Designing an antibody Fv against a Methylobacterium DUF6894 protein

The target is a DUF6894 domain-containing protein from Methylobacterium, or possibly one domain of it. The site spans a helical face with exposed hydrophobic side chains and neighboring strands rich in arginine.

Target sequence: MAERYYFRLRSDGETIEDETGVLAATVAHAESEALVLIEEFRKAGELPDAAAGWRMEIHDGNGTVLRTLRLS

Starting Fv: VH: EVQLVQSGAEVKKPGSSVKVSCKASGYTSTSYIVSWVRQAPGQGLEWMGEILNVLDATYYAQKFQGRVTITADESTSTAYMELSSLRSEDTAVYYCAREELGSDDPLPYWGQGTLVTVSS VL: NFMLTQPHSVSESPGKTVTISCTRSSGSIGDAPVQWYQQRPGSAPTTVIYRNNERPSGVPDRFSGSIDSSSNSASLTISGLKTEDEADYYCQSEDFSNNSTVFGGGTKLTVL

Every structure and outcome here comes from computed predictions of the interface, not from measurement. H: and L: mark the binder's heavy and light chains, target residues have no prefix, and numbering is sequential along each chain.

At the start, H:Leu55 and H:Leu101 rest against helix residues Ile38 and Leu35. H:Glu50 and L:Glu94 form salt bridges with Arg70, and L:Asp31 with Arg10.

Is the H:p.Ala57Leu variant predicted to be a stronger or weaker binder than the starting design? Neither; it is about equivalent, and the mutation is not kept. In CDR-H2, alanine makes no steady contact, whereas leucine reaches Leu71 and Ser72. The added packing brings no evident benefit.

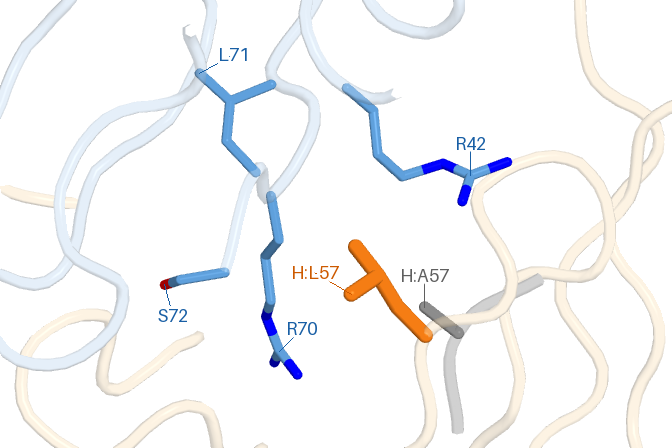
H:p.Ala57Leu near Leu71 and Ser72, with the old side chain gray, the new one orange and target residues blue. These views use one predicted model apiece and draw its polar contacts as dashes; the text counts only contacts that most of the models share.

Should H:p.Tyr59Ala with H:p.Ser103Glu be expected to gain binding? Yes, it gains predicted binding and becomes the best design so far. Alanine gives up most of tyrosine's packing on Arg70 and Ser72. In CDR-H3, serine's backbone hydrogen bond to Arg67 disappears, and glutamate only grazes Ala28. The pose shifts, bringing H:Trp47 and H:Glu50 against Arg70 and H:Ala57 against Leu71, which may outweigh the losses. Neither mutation can be credited alone.

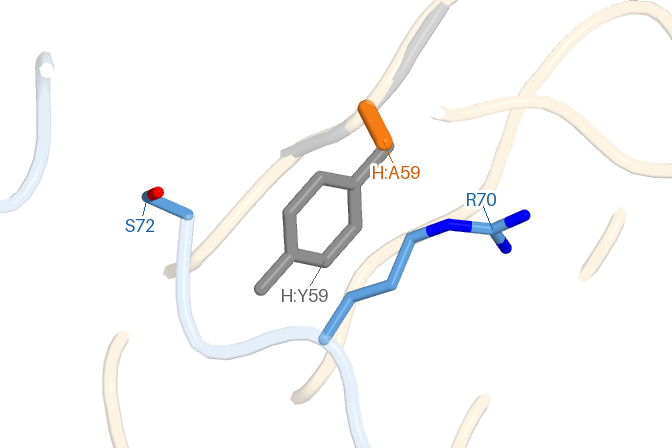
H:p.Tyr59Ala beside Arg70 and Ser72, with the old binder laid onto the new pose.

Does L:p.Phe96Tyr with L:p.Ser97Glu gain or lose predicted affinity compared with the best design so far? It loses predicted affinity. In CDR-L3, either ring lies against Arg55 and Thr68, and glutamate, like serine, only brushes Asp12. The cost may lie elsewhere, as L:Pro33 leaves Val65 and Leu66.

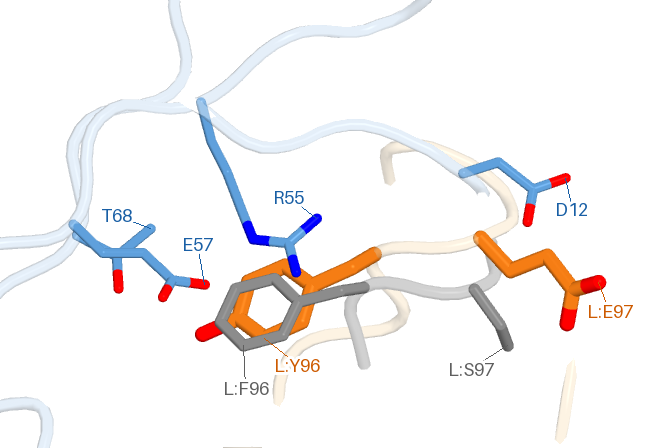
L:p.Phe96Tyr and L:p.Ser97Glu near Asp12, Arg55 and Thr68.

Does L:p.Phe96Tyr alone leave the modelled target bound more firmly? No, it is predicted to be held less firmly. Tyrosine keeps the ring's packing and adds a hydrogen bond to Thr68. However, L:Pro33 again loses its contacts and L:Thr101 its hydrogen bond to Arg70, apparently a poor trade in this pose.

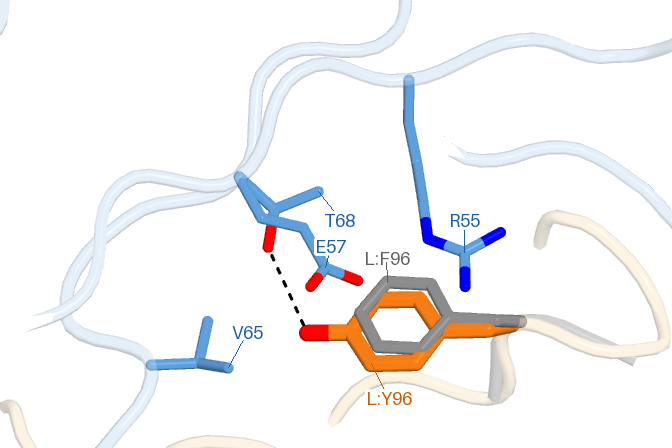
L:p.Phe96Tyr near Arg55, Val65 and Thr68.

Is H:p.Gly102His with L:p.Arg51Tyr expected to make a stronger binder or a weaker one? The prediction is a far weaker one. Beforehand, the CDR-H3 glycine's backbone bonds to Glu31, and the CDR-L2 arginine lies against Val27 and Leu66. The variant cannot be placed reliably, so its contacts offer no explanation.

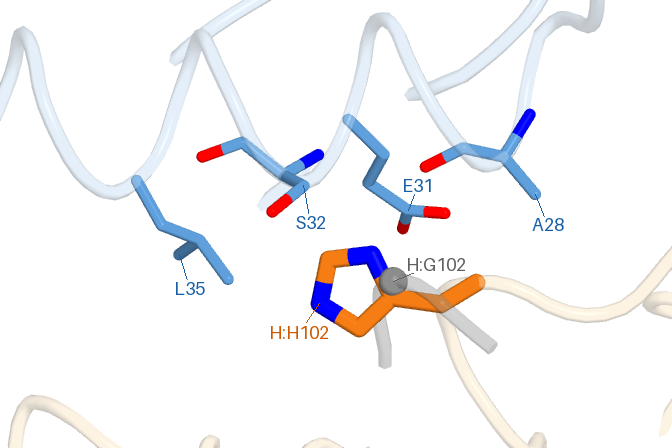
H:p.Gly102His near Ala28, Glu31, Ser32 and Leu35.

Do H:p.Leu52Asn, H:p.Ala59Tyr and L:p.Phe96Tyr together give a predicted gain of binding? Yes, modelled binding improves, and all three are carried forward. In CDR-H2, leucine skims Arg70 and Leu71, while asparagine has no steady contact. Restored H:Tyr59 packs against Ser72 and bonds to its backbone, and L:Tyr96 extends the ring's contacts to Gly53. The pose shifts: H:Leu55 leaves Ile38, while H:Val54 settles on Leu35 and Ile38 and bonds through its backbone to Arg42. This hydrophobic fit on the helix may contribute.

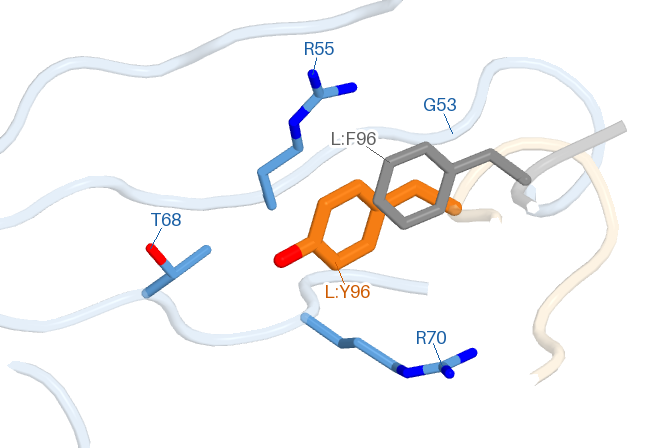
L:p.Phe96Tyr near Gly53, Arg55 and Thr68, with the old binder laid onto the new pose.

Does L:p.Tyr96Arg gain or lose computed affinity? It is predicted to lose a great deal. Tyrosine covers Gly53, Arg55 and Thr68, whereas the arginine variant finds no dependable pose. Replacing a flat ring with a positive charge beside Arg55 plausibly removes packing and adds repulsion.

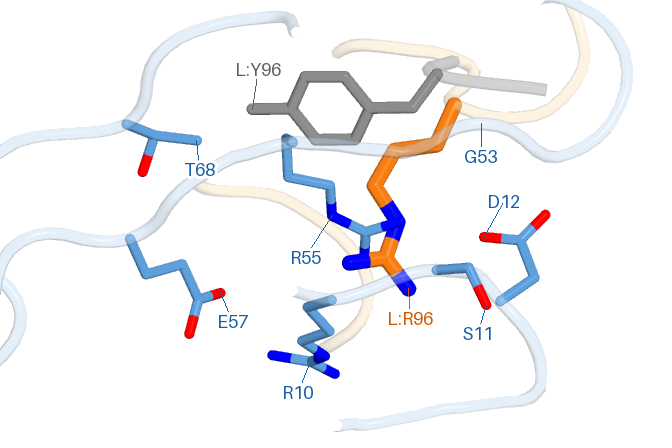
L:p.Tyr96Arg near Arg10, Gly53, Arg55 and Thr68, laid onto the earlier design's pose.

Is H:p.Leu101Phe expected to hold the target more firmly? No, the predicted hold is far looser. This CDR-H3 leucine meets Leu35; phenylalanine also reaches Leu69, but the L:Asp31 salt bridge to Arg10 breaks. The bulkier ring may disturb how the Fv sits.

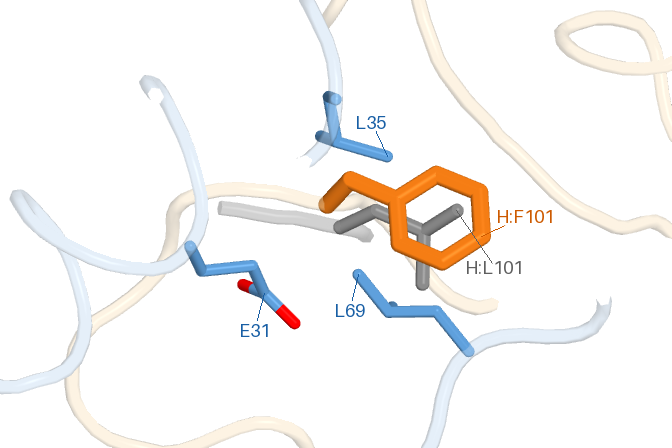
H:p.Leu101Phe near Glu31, Leu35 and Leu69.

Which prediction fits H:p.Gly102His with L:p.Tyr96Gln, stronger binding or weaker? Far weaker binding is predicted, with no trustworthy pose. Histidine may crowd the backbone bond to Glu31, and glutamine lacks the ring that covers Gly53, Arg55 and Thr68. Their effects cannot be separated.

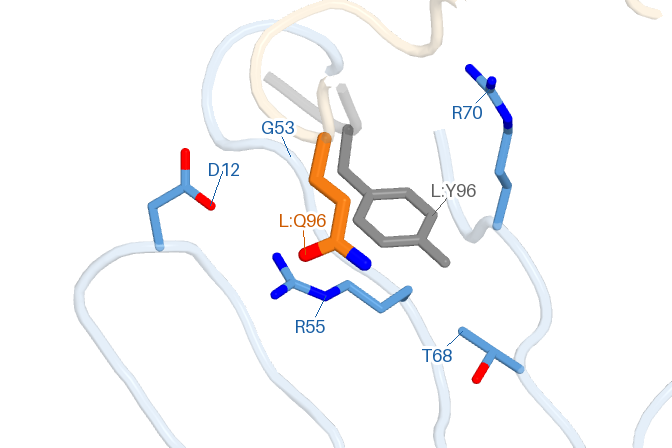
L:p.Tyr96Gln near Gly53, Arg55 and Thr68, laid onto the earlier design's pose.

Should H:p.Leu55Trp with H:p.Asp104Glu count as a predicted gain of binding? No, computed binding falls sharply. In CDR-H2, leucine lies along Arg70, Leu71 and Ser72; tryptophan leaves Arg70, adds Ile38, Arg42 and Leu47, and bonds to Leu71's backbone. In CDR-H3, glutamate keeps the backbone bond to Arg67 and adds Thr26 and Ala28. Meanwhile L:Asp31 loses its bonds to Arg10 and Arg55, which may matter more.

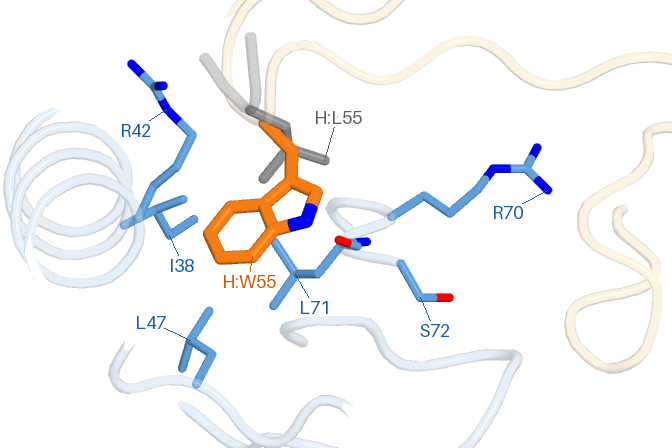
H:p.Leu55Trp near Ile38, Arg42, Leu47 and Leu71.

Does L:p.Tyr96Phe gain or lose predicted affinity? Neither; modelled affinity is roughly conserved, and tyrosine stays. Both rings cover Gly53, Arg55 and Thr68, so the hydroxyl seems dispensable in this pose, even though H:Glu50 loses its salt bridge to Arg70.

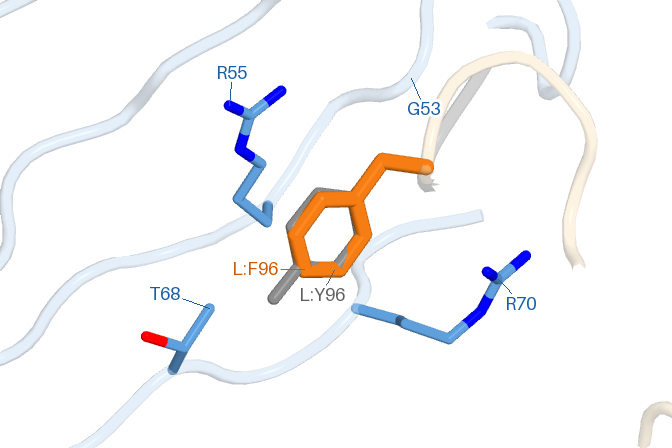
L:p.Tyr96Phe near Gly53, Arg55, Thr68 and Arg70.

Would H:p.Leu101Val with L:p.Gly30Leu tighten the modelled grip? No, it is predicted to be far looser, and the pose becomes uncertain. Valine may be too short to reach Leu35 as leucine does. In CDR-L1, leucine may crowd the spot where glycine just meets Arg10.

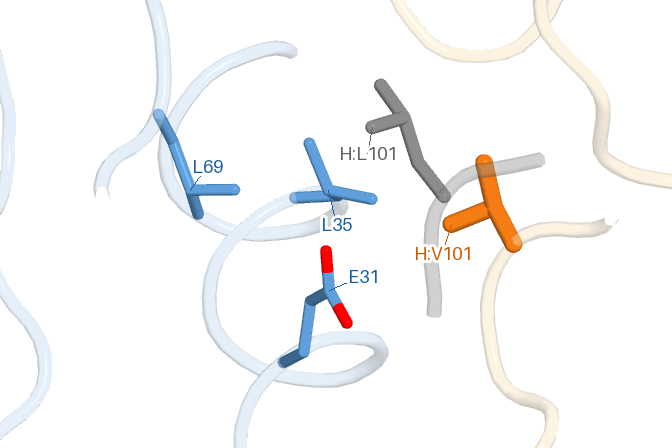
H:p.Leu101Val near Glu31, Leu35 and Leu69.

Is H:p.Glu103Ser predicted to give a stronger binder or a weaker one? The variant is modelled as stronger and becomes the best design so far. Glutamate and the restored serine both bond through the backbone to Arg67 in this pose, so the contacts do not explain the gain.

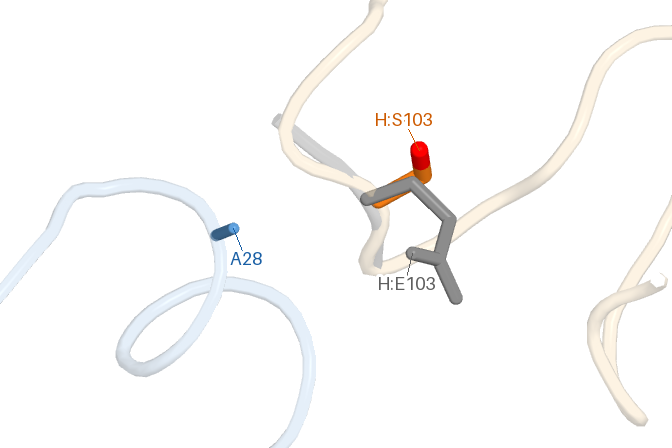
H:p.Glu103Ser beside Ala28.

Should H:p.Gly102Leu, H:p.Asp104Ile and L:p.Tyr96His together be expected to gain binding? No, predicted binding drops steeply, and no reliable pose emerges. The mutations add bulk where glycine bonds to Glu31, remove an acid lightly touching Thr26, Ala28 and Arg67, and shrink the ring against Arg55. Any of these could contribute.

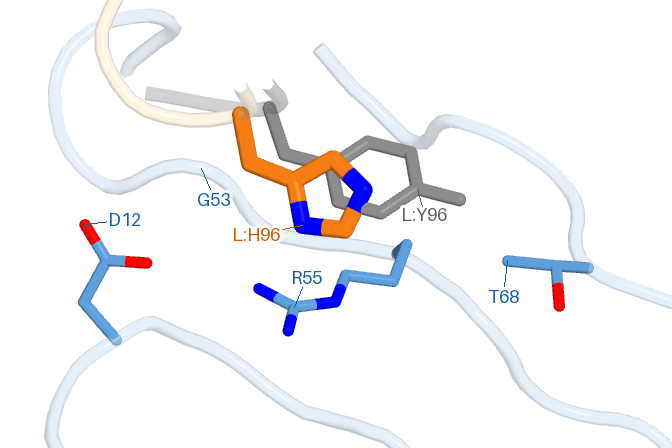
L:p.Tyr96His near Gly53, Arg55 and Thr68, laid onto the earlier design's pose.

Does H:p.Gly102Thr gain or lose modelled affinity? A large loss is predicted. The backbone bond to Glu31 vanishes, and threonine only grazes Ala28. H:Leu55 moves from Arg70 onto the helix, while H:Val54 loses Ile38 and Arg42. Having no side chain probably lets glycine bring CDR-H3 close to the helix.

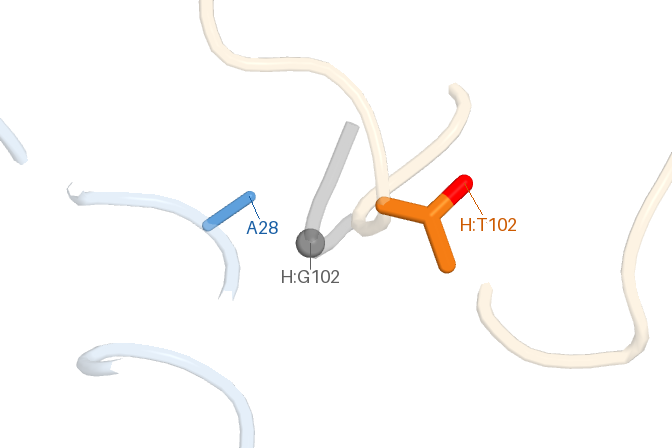
H:p.Gly102Thr beside Ala28, with the old binder laid onto the new pose.

Is H:p.Leu55Phe predicted to leave the target bound more firmly? No, computed binding is far weaker. Phenylalanine trades leucine's contacts with Arg70, Leu71 and Ser72 for Ile38 and Arg42. It appears to displace its neighbors, since H:Val54 loses both of those partners and H:Asp56 no longer packs against Arg42.

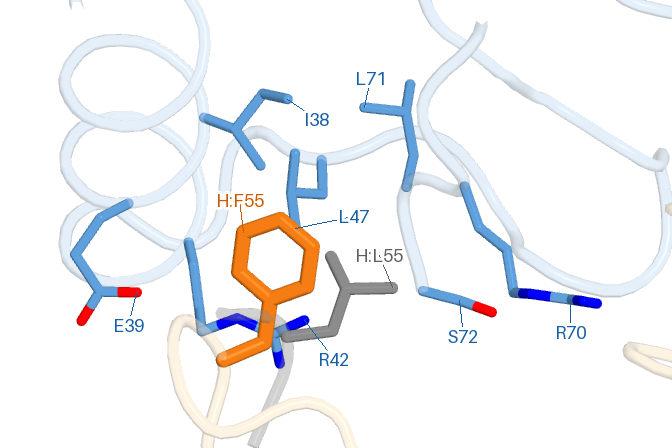
H:p.Leu55Phe near Ile38, Arg42, Arg70, Leu71 and Ser72.

The best design overall is the variant made by H:p.Glu103Ser: VH: EVQLVQSGAEVKKPGSSVKVSCKASGYTSTSYIVSWVRQAPGQGLEWMGEINNVLDATYYAQKFQGRVTITADESTSTAYMELSSLRSEDTAVYYCAREELGSDDPLPYWGQGTLVTVSS VL: NFMLTQPHSVSESPGKTVTISCTRSSGSIGDAPVQWYQQRPGSAPTTVIYRNNERPSGVPDRFSGSIDSSSNSASLTISGLKTEDEADYYCQSEDYSNNSTVFGGGTKLTVL

Its modelled interface is confident, and it is predicted to bind far better than the start. With H:Tyr59 and H:Ser103 restored, it differs only by H:p.Leu52Asn and L:p.Phe96Tyr. The neutral return to L:Phe96 suggests that H:Asn52 matters, perhaps by allowing the shifted pose, but that mutation is never tried alone.

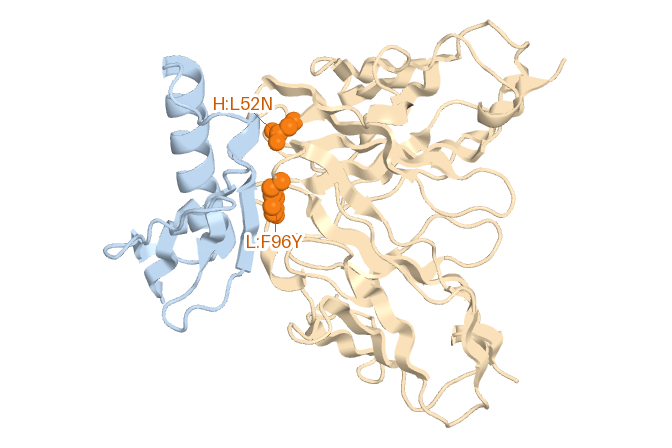
The final complex, with the target pale blue, the binder pale orange and side chains that differ from the start as orange spheres.

The predictions favor aliphatic side chains of moderate size: H:Val54 and H:Leu101 on the helix, and H:Leu55 along Arg70 to Ser72. They favor glycine at H:102 and serine over glutamate at H:103, with backbones bonding to Glu31 and Arg67. In the final pose, tyrosine or phenylalanine suits L:96 against Arg55, and the acids L:Asp31, L:Glu94 and H:Asp56 pair with Arg10, Arg70 and Arg42. The predictions disfavor aromatic bulk at H:55 or H:101, a side chain at H:102, arginine at L:96, and added packing that costs L:Asp31 its salt bridge.